The target is a type II toxin-antitoxin system RelE family toxin from Candidatus Nanohaloarchaeota archaeon SVXNc.

Target sequence: MEIVVEPGAKQDLKEIEGPVRQTIGKAIENLAEDPLPENSYVIYLPDNTEIQVLKLQEEDRNSKLNHRVTYDIVENDHVRVYGVFSRQSGYQNIKQNTAKRVE

Starting minibinder sequence: SKEEFKRRHKKLFKKQLSEILSRIDNGESLIPENLVDNAQDTLLQISNSIPEEDVIKLQSYFRKLYDGKKLTEDEVAVLRKHAQ

In silico complex, binder last:
Amino acid sequence: MEIVVEPGAKQDLKEIEGPVRQTIGKAIENLAEDPLPENSYVIYLPDNTEIQVLKLQEEDRNSKLNHRVTYDIVENDHVRVYGVFSRQSGYQNIKQNTAKRVE
Amino acid sequence: SKEEFKRRHKKLFKKQLSEILSRIDNGESLIPENLVDNAQDTLLQISNSIPEEDVIKLQSYFRKLYDGKKLTEDEVAVLRKHAQ
Repeated sequence: MEIVVEPGAKQDLKEIEGPVRQTIGKAIENLAEDPLPENSYVIYLPDNTEIQVLKLQEEDRNSKLNHRVTYDIVENDHVRVYGVFSRQSGYQNIKQNTAKRVE
Repeated sequence: SKEEFKRRHKKLFKKQLSEILSRIDNGESLIPENLVDNAQDTLLQISNSIPEEDVIKLQSYFRKLYDGKKLTEDEVAVLRKHAQ
């Protein structure tokens, strides 16, 4: 299954420091083999569109990895990644920012 | 089913809020970050089943708690409303 990273998600990734970005990038690539991993969950956008969220977080509080990746699964074809949000900047707006990008 | 998913996570959310409220009621100045983070993730999952005004309020209040700020009595009341 292919991975399509939307322009907004590409920009989100560019703003993330290299080592953390590489870790997130590998987690996104793994969605090609397992699009519904144990660290994913479902949310519903304001129009009830179903979106997947990949939870990337380490227990170590000094870790810079605490991010949520929004994506959907296009039946048997590809995974589309809409955004990459950090706890400090994106949690409250994950739903709304993803909705703008799904349109 | 979508309704069963919402029921399960709404129950989880009430449990998470009850724990947060217990710590507030005991006078704790800092709520554990993972407890606040988990409540935010659960709120995000059930947000369509909660009035949008309350979702916005709860997200704002979780941010205050994460920053180590105290909630007002009215703000705590919103948490209690959803913990019942």

All structures and binding effects described here are computed predictions, not laboratory measurements.

## Candidate 1

Binder Ser47, in helix 2, hydrogen-bonds to target Lys95. What happens with tyrosine in place of Ser47?

Result: Predicted binding is far weaker, and the starting design remains the baseline. The candidate cannot be placed reliably on the target, possibly because this site lacks room for a ring.

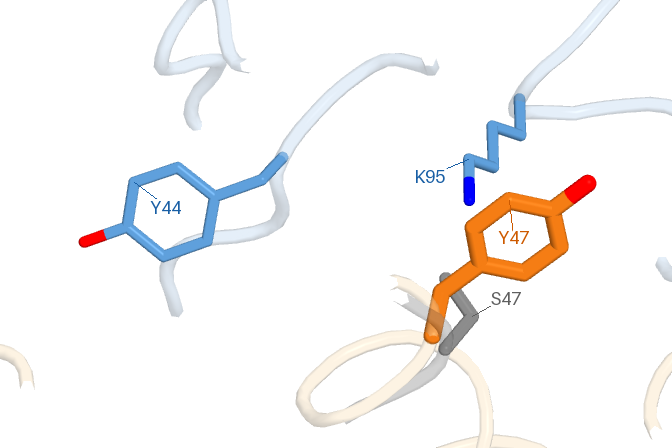
Tyrosine (orange) in place of Ser47 (gray), overlaid on the baseline pose, with target Tyr44 and Lys95 in blue. Here and below, any dashes link polar atoms that lie close in one sampled model; the text goes by what most predictions agree on, which may be fewer bonds.

## Candidate 2

The binder's loop residue Asn48 hydrogen-bonds to target Lys95 and the backbone of target Tyr44 and Leu45. How does arginine in place of Asn48 fare?

Result: It underperforms badly in silico and is dropped. No dependable binding arrangement emerges. Long, positively charged arginine probably cannot reproduce the short amide's bonds.

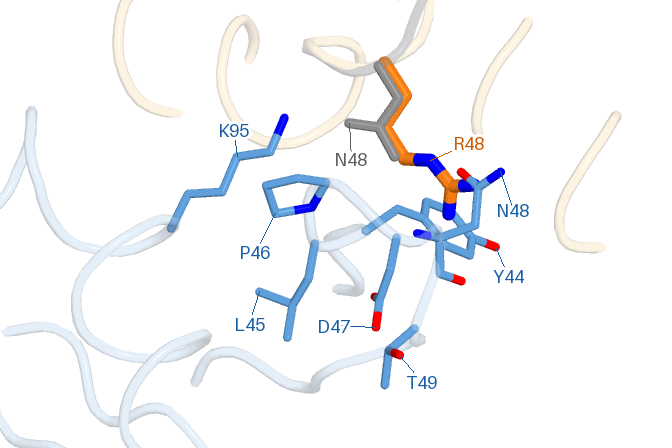
Arginine in place of binder Asn48, overlaid on the baseline pose near target Tyr44, Leu45 and Lys95.

## Candidate 3

Binder Glu33, in helix 2, rests against target Arg61 and forms a salt bridge with it. What does valine in place of Glu33 do?

Result: Predicted binding is far stronger, making this the baseline. Valine touches target Glu59 and Arg61, while hydrogen bonds appear elsewhere, including from binder Gln45 to the target's Val42 backbone. Removing a negative charge near Glu59 may outweigh losing the salt bridge.

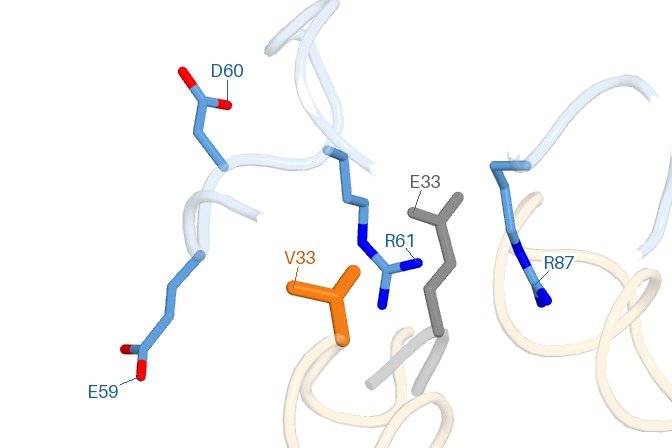
Valine in place of Glu33, with target Glu59, Asp60, Arg61 and Arg87.

## Candidate 4

In helix 3, binder Gln59 lies against target Gln92. How does aspartate in place of Gln59 compare?

Result: It outperforms the baseline in silico and is kept. Aspartate contacts target Gly90 and Tyr91 and hydrogen-bonds to the latter's backbone. A short, negatively charged side chain likely suits that backbone NH group.

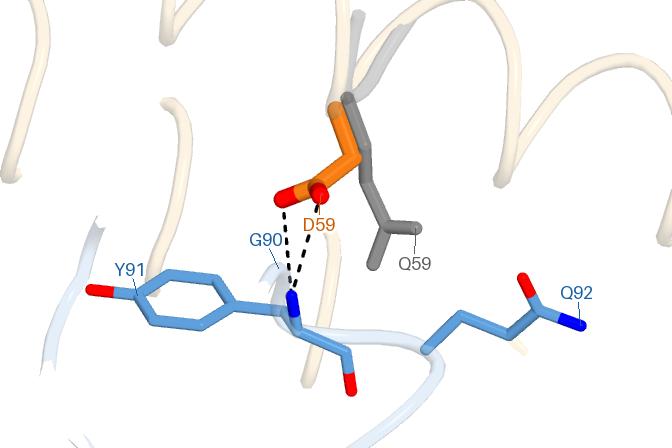
Aspartate in place of Gln59, with target Gly90, Tyr91 and Gln92.

## Candidate 5

Binder Asn34, in helix 2, touches and hydrogen-bonds to target Glu59. What follows from arginine in place of Asn34?

Result: Predicted binding is about the same, so the baseline stands. Arginine still touches Glu59 but forms neither the hydrogen bond nor a salt bridge. Simply bringing opposite charges close seems to add little here.

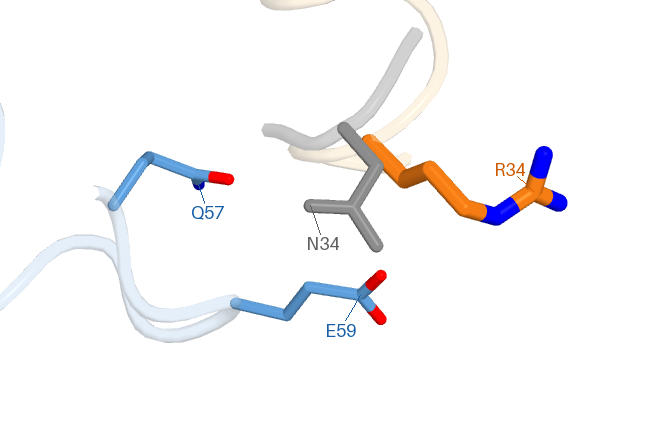
Arginine in place of Asn34, with target Gln57 and Glu59.

## Candidate 6

Binder Gln45, in helix 2, contacts target Tyr41 and hydrogen-bonds to the target's Val42 backbone. Binder Asn48 bonds to the target's Leu45 backbone, Asn48 and Lys95, while binder Glu52, in helix 3, grazes target Gln92 and Gln96. What happens with asparagine in place of Gln45, tyrosine in place of Asn48 and alanine in place of Glu52?

Result: Predicted binding is much weaker, and none is kept. The binder's placement becomes uncertain. Disrupted bonds to the target backbone are a plausible cause, but no single mutation can be blamed.

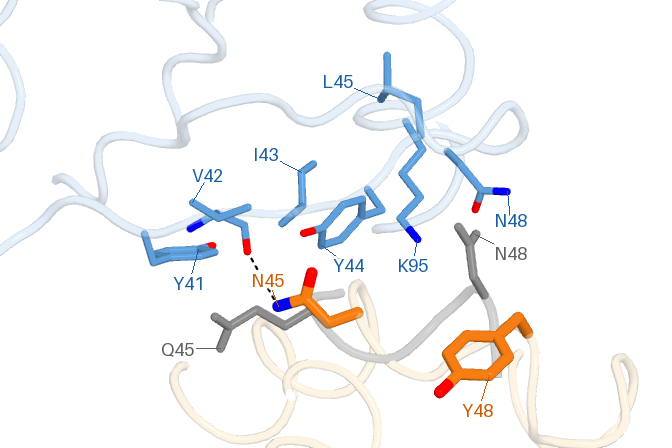
Asparagine in place of Gln45 and tyrosine in place of binder Asn48, with target Tyr41 through Leu45, Asn48 and Lys95.

## Candidate 7

Binder Asp37, in helix 2, touches target Gln57 and forms a salt bridge with target Arg68. How does serine in place of Asp37 fare?

Result: It outperforms in silico by a wide margin and becomes the baseline. Serine hydrogen-bonds to target Lys55, Gln57 and Arg68, and the binder gains bonds to target Gln88 elsewhere. A small hydroxyl may fit this polar cluster better than a carboxylate, despite the positive charges nearby.

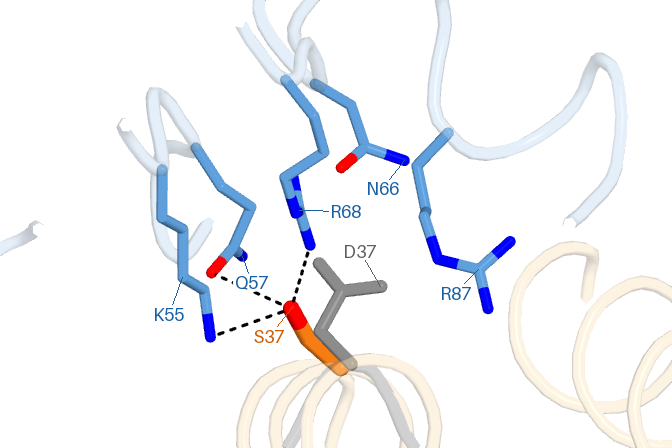
Serine in place of Asp37, with target Lys55, Gln57 and Arg68.

## Candidate 8

Binder Asp41, in helix 2, hydrogen-bonds to target Tyr41 and forms salt bridges with target Lys55 and Arg68. Binder Gln45 and Asn48 bond to the target backbone at Val42 and Leu45, respectively. What comes of glutamate in place of Asp41, leucine in place of Gln45 and proline in place of Asn48?

Result: The combination greatly underperforms in silico and is set aside. Glutamate keeps the Lys55 salt bridge but loses the Arg68 bridge and Tyr41 hydrogen bond. Leucine touches target Tyr41 and Val42, and proline touches target Tyr44, neither bonding to the backbone. The lost polar contacts probably matter, though the mutations' effects cannot be separated.

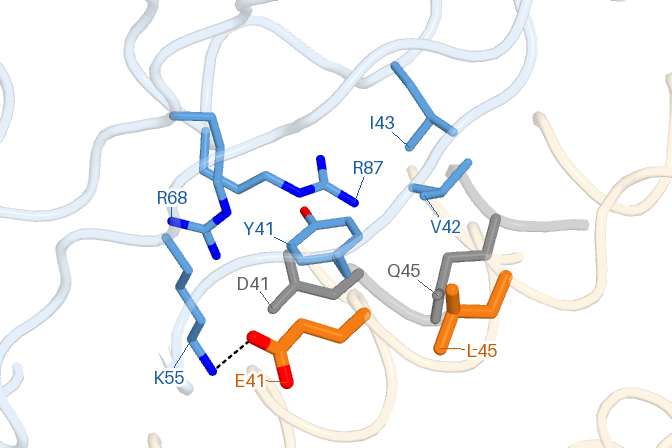
Glutamate in place of Asp41 and leucine in place of Gln45, with target Tyr41, Val42, Lys55 and Arg68.

## Candidate 9

The backbone of binder Leu65, in helix 3, hydrogen-bonds to target Arg61. What does glutamate in place of Leu65 do?

Result: Predicted binding is essentially unchanged, and leucine stays. Glutamate only brushes Arg61, suggesting that it is poorly placed to pair with that charge.

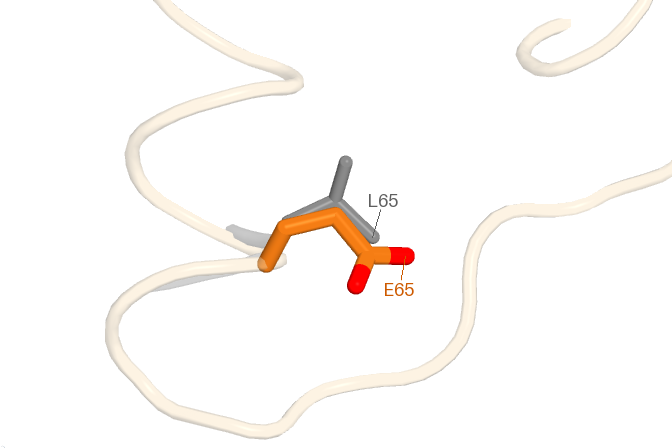
Glutamate in place of Leu65, with no target residue close enough to draw.

## Candidate 10

Binder Asp59 now forms a salt bridge with target Arg87, besides touching target Gly90 and Tyr91 and bonding to the latter's backbone. How does asparagine in place of Asp59 compare?

Result: Predicted binding is weaker, so aspartate stays. Asparagine still touches Tyr91 but loses the salt bridge and backbone bond. Since the side chains are similar in size, charge probably explains aspartate's advantage over asparagine, and perhaps over the original glutamine.

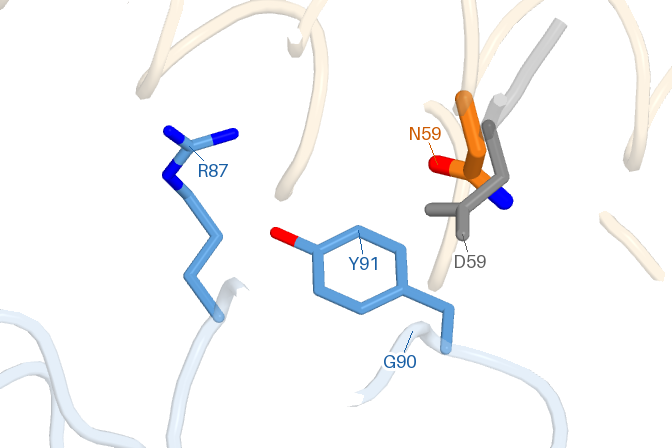
Asparagine in place of Asp59, with target Arg87, Gly90 and Tyr91.

## Candidate 11

Binder Gln45 lies against target Tyr41 and hydrogen-bonds to the target's Val42 backbone. What happens with tryptophan in place of Gln45?

Result: It underperforms severely in silico and is discarded. The ring contacts target Val42 and Tyr44 without the backbone bond, and binder Lys2 and Phe5 lose contact with Tyr44. Glutamine's reach and amide group seem to suit this strand better than added bulk.

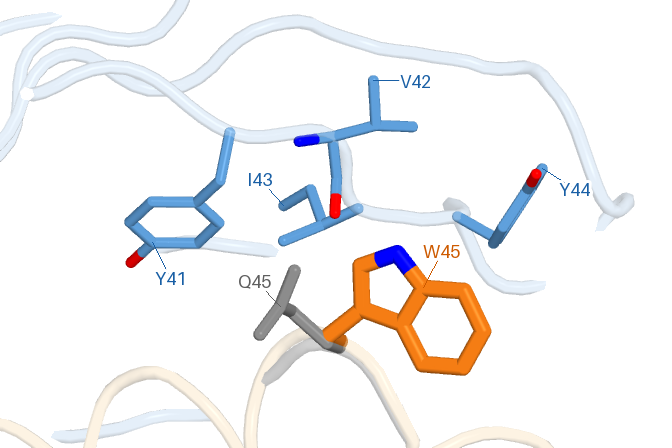
Tryptophan in place of Gln45, with target Tyr41 through Tyr44.

## Candidate 12

In helix 1, binder Lys2 touches target Tyr44, while binder Lys6 has no consistent partner. Binder Arg63, in helix 3, contacts target Gln88 and Gly90, bonding to Gln88 through its own backbone. What follows from isoleucine in place of Lys2, methionine in place of Lys6 and asparagine in place of Arg63?

Result: Predicted binding is stronger, and all three mutations enter the baseline. Isoleucine and methionine both meet Tyr44, isoleucine also touches target Asn48, and asparagine hydrogen-bonds to the Gln88 backbone. Nonpolar cover for the ring and the new bond could each help, but neither is tested alone.

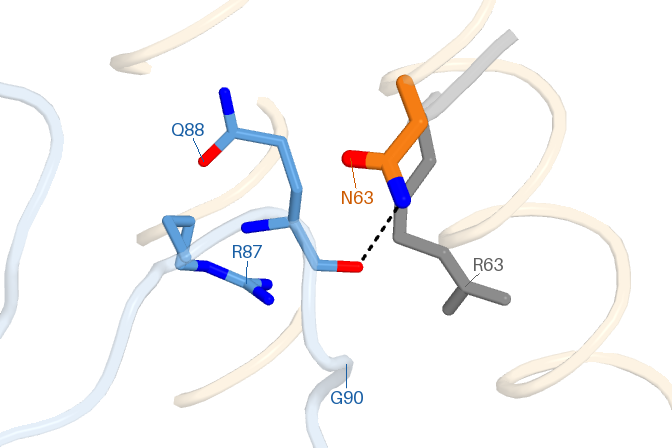
Asparagine in place of Arg63, with target Arg87, Gln88 and Gly90.

## Candidate 13

Binder His82, in helix 4, makes no lasting contact with the target. How does phenylalanine in place of His82 fare?

Result: It roughly matches the baseline in silico and is not adopted. Phenylalanine finds no partner either, likely because this position lies outside the interface.

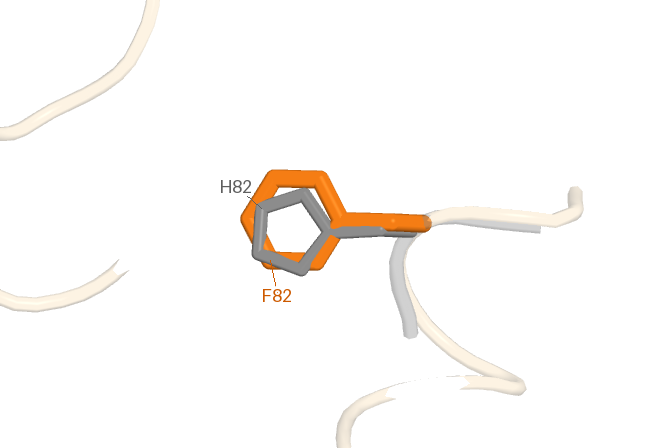
Phenylalanine in place of His82, with no target residue near enough to show.

## Candidate 14

Binder Asn48 hydrogen-bonds to the target's Leu45 backbone, Asn48 and Lys95. What does isoleucine in place of binder Asn48 do?

Result: Predicted binding is weaker, and asparagine is retained. Isoleucine leans on target Tyr44, but its side chain cannot hydrogen-bond. Together with the earlier replacements, this suggests that the site favors a compact amide.

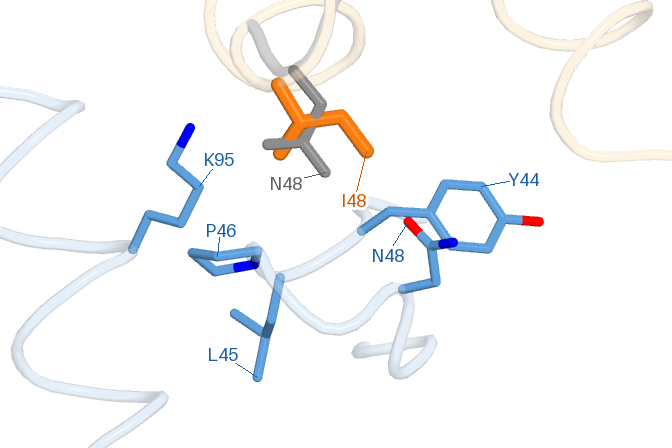
Isoleucine in place of binder Asn48, with target Tyr44, Leu45, Asn48 and Lys95.

## Candidate 15

Binder Pro32, in a loop, makes only glancing contact with target Arg61. How does threonine in place of Pro32 compare?

Result: Predicted binding holds about level, so proline remains. Threonine also just skims Arg61, and binder Leu30 loses its contact with that residue. This edge position appears to contribute little.

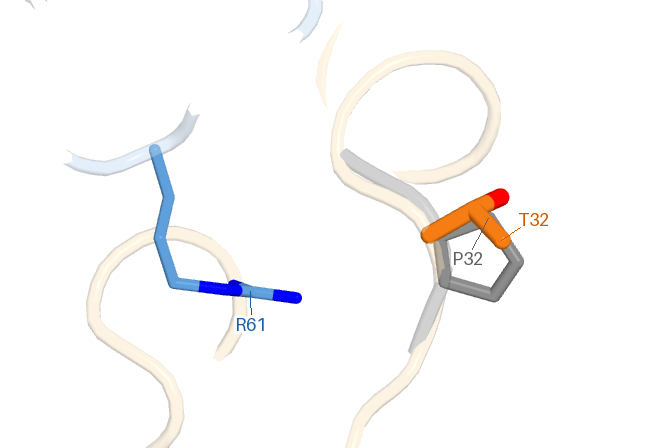
Threonine in place of Pro32, with target Arg61.

## Candidate 16

Binder Ser47 sits against target Tyr91 and hydrogen-bonds to target Lys95. What happens with threonine in place of Ser47?

Result: It underperforms in silico, and serine stays. Threonine preserves those contacts and also presses against Lys95, but hydrogen bonds to target Gln57, Arg68 and Arg87 are lost elsewhere along helix 2. The extra methyl may nudge the helix, consistent with the tight space suggested by tyrosine.

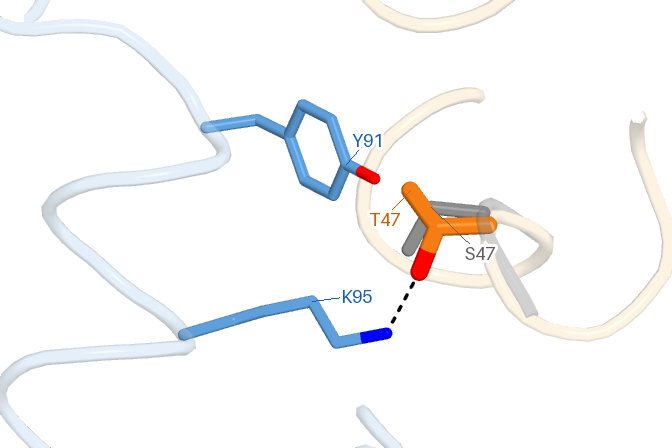
Threonine in place of Ser47, with target Tyr91 and Lys95.

## What the predictions favor

Candidate 12 is the best overall, with far stronger predicted binding than the start and a confidently modelled interface. It carries the changed residues Ile2, Met6, Val33, Ser37, Asp59 and Asn63.

Final sequence: SIEEFMRRHKKLFKKQLSEILSRIDNGESLIPVNLVSNAQDTLLQISNSIPEEDVIKLDSYFNKLYDGKKLTEDEVAVLRKHAQ

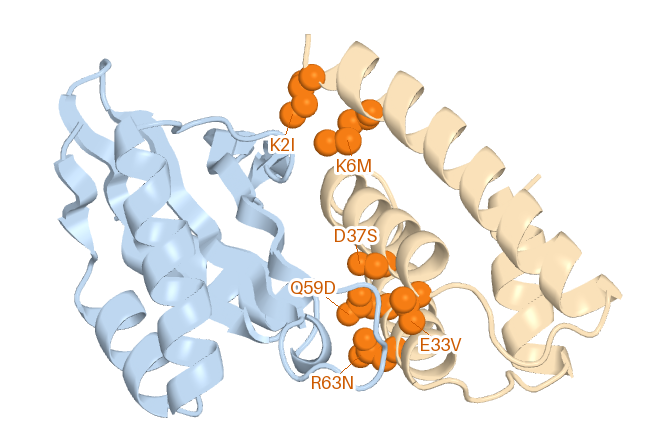
The final complex, with the target pale blue, the binder pale orange and side chains that differ from the start as orange spheres.

The predictions favor closely fitted polar side chains along binder helix 2 and the following loop. Binder Ser37 and Asp41 offer a small hydroxyl and a short acid to target Lys55 and Arg68. The amides of binder Gln45 and Asn48 bond to the backbone of a target strand, and small binder Ser47 reaches target Lys95. In helix 3, position 59 favors a negatively charged aspartate facing target Arg87 and the Tyr91 backbone.

Nonpolar contacts complete the modelled interface. Valine is preferred to glutamate at binder position 33, beside target Glu59 and Arg61. Binder Leu44, never varied, nestles among target Ile43, Tyr91, Ile94 and Lys95. Binder Ile2, Phe5 and Met6 cover target Tyr44, although the evidence for Ile2, Met6 and Asn63 applies only to the set.

The predictions argue against enlarging binder Ser47, neutralizing Asp59, or trading the amides at 45 and 48 for bulky or nonpolar groups. They show no clear gain from the added charges at binder positions 34 and 65, or from the mutations at 32 and 82. Against this target, an opposite charge appears to help only where the side chain also fits.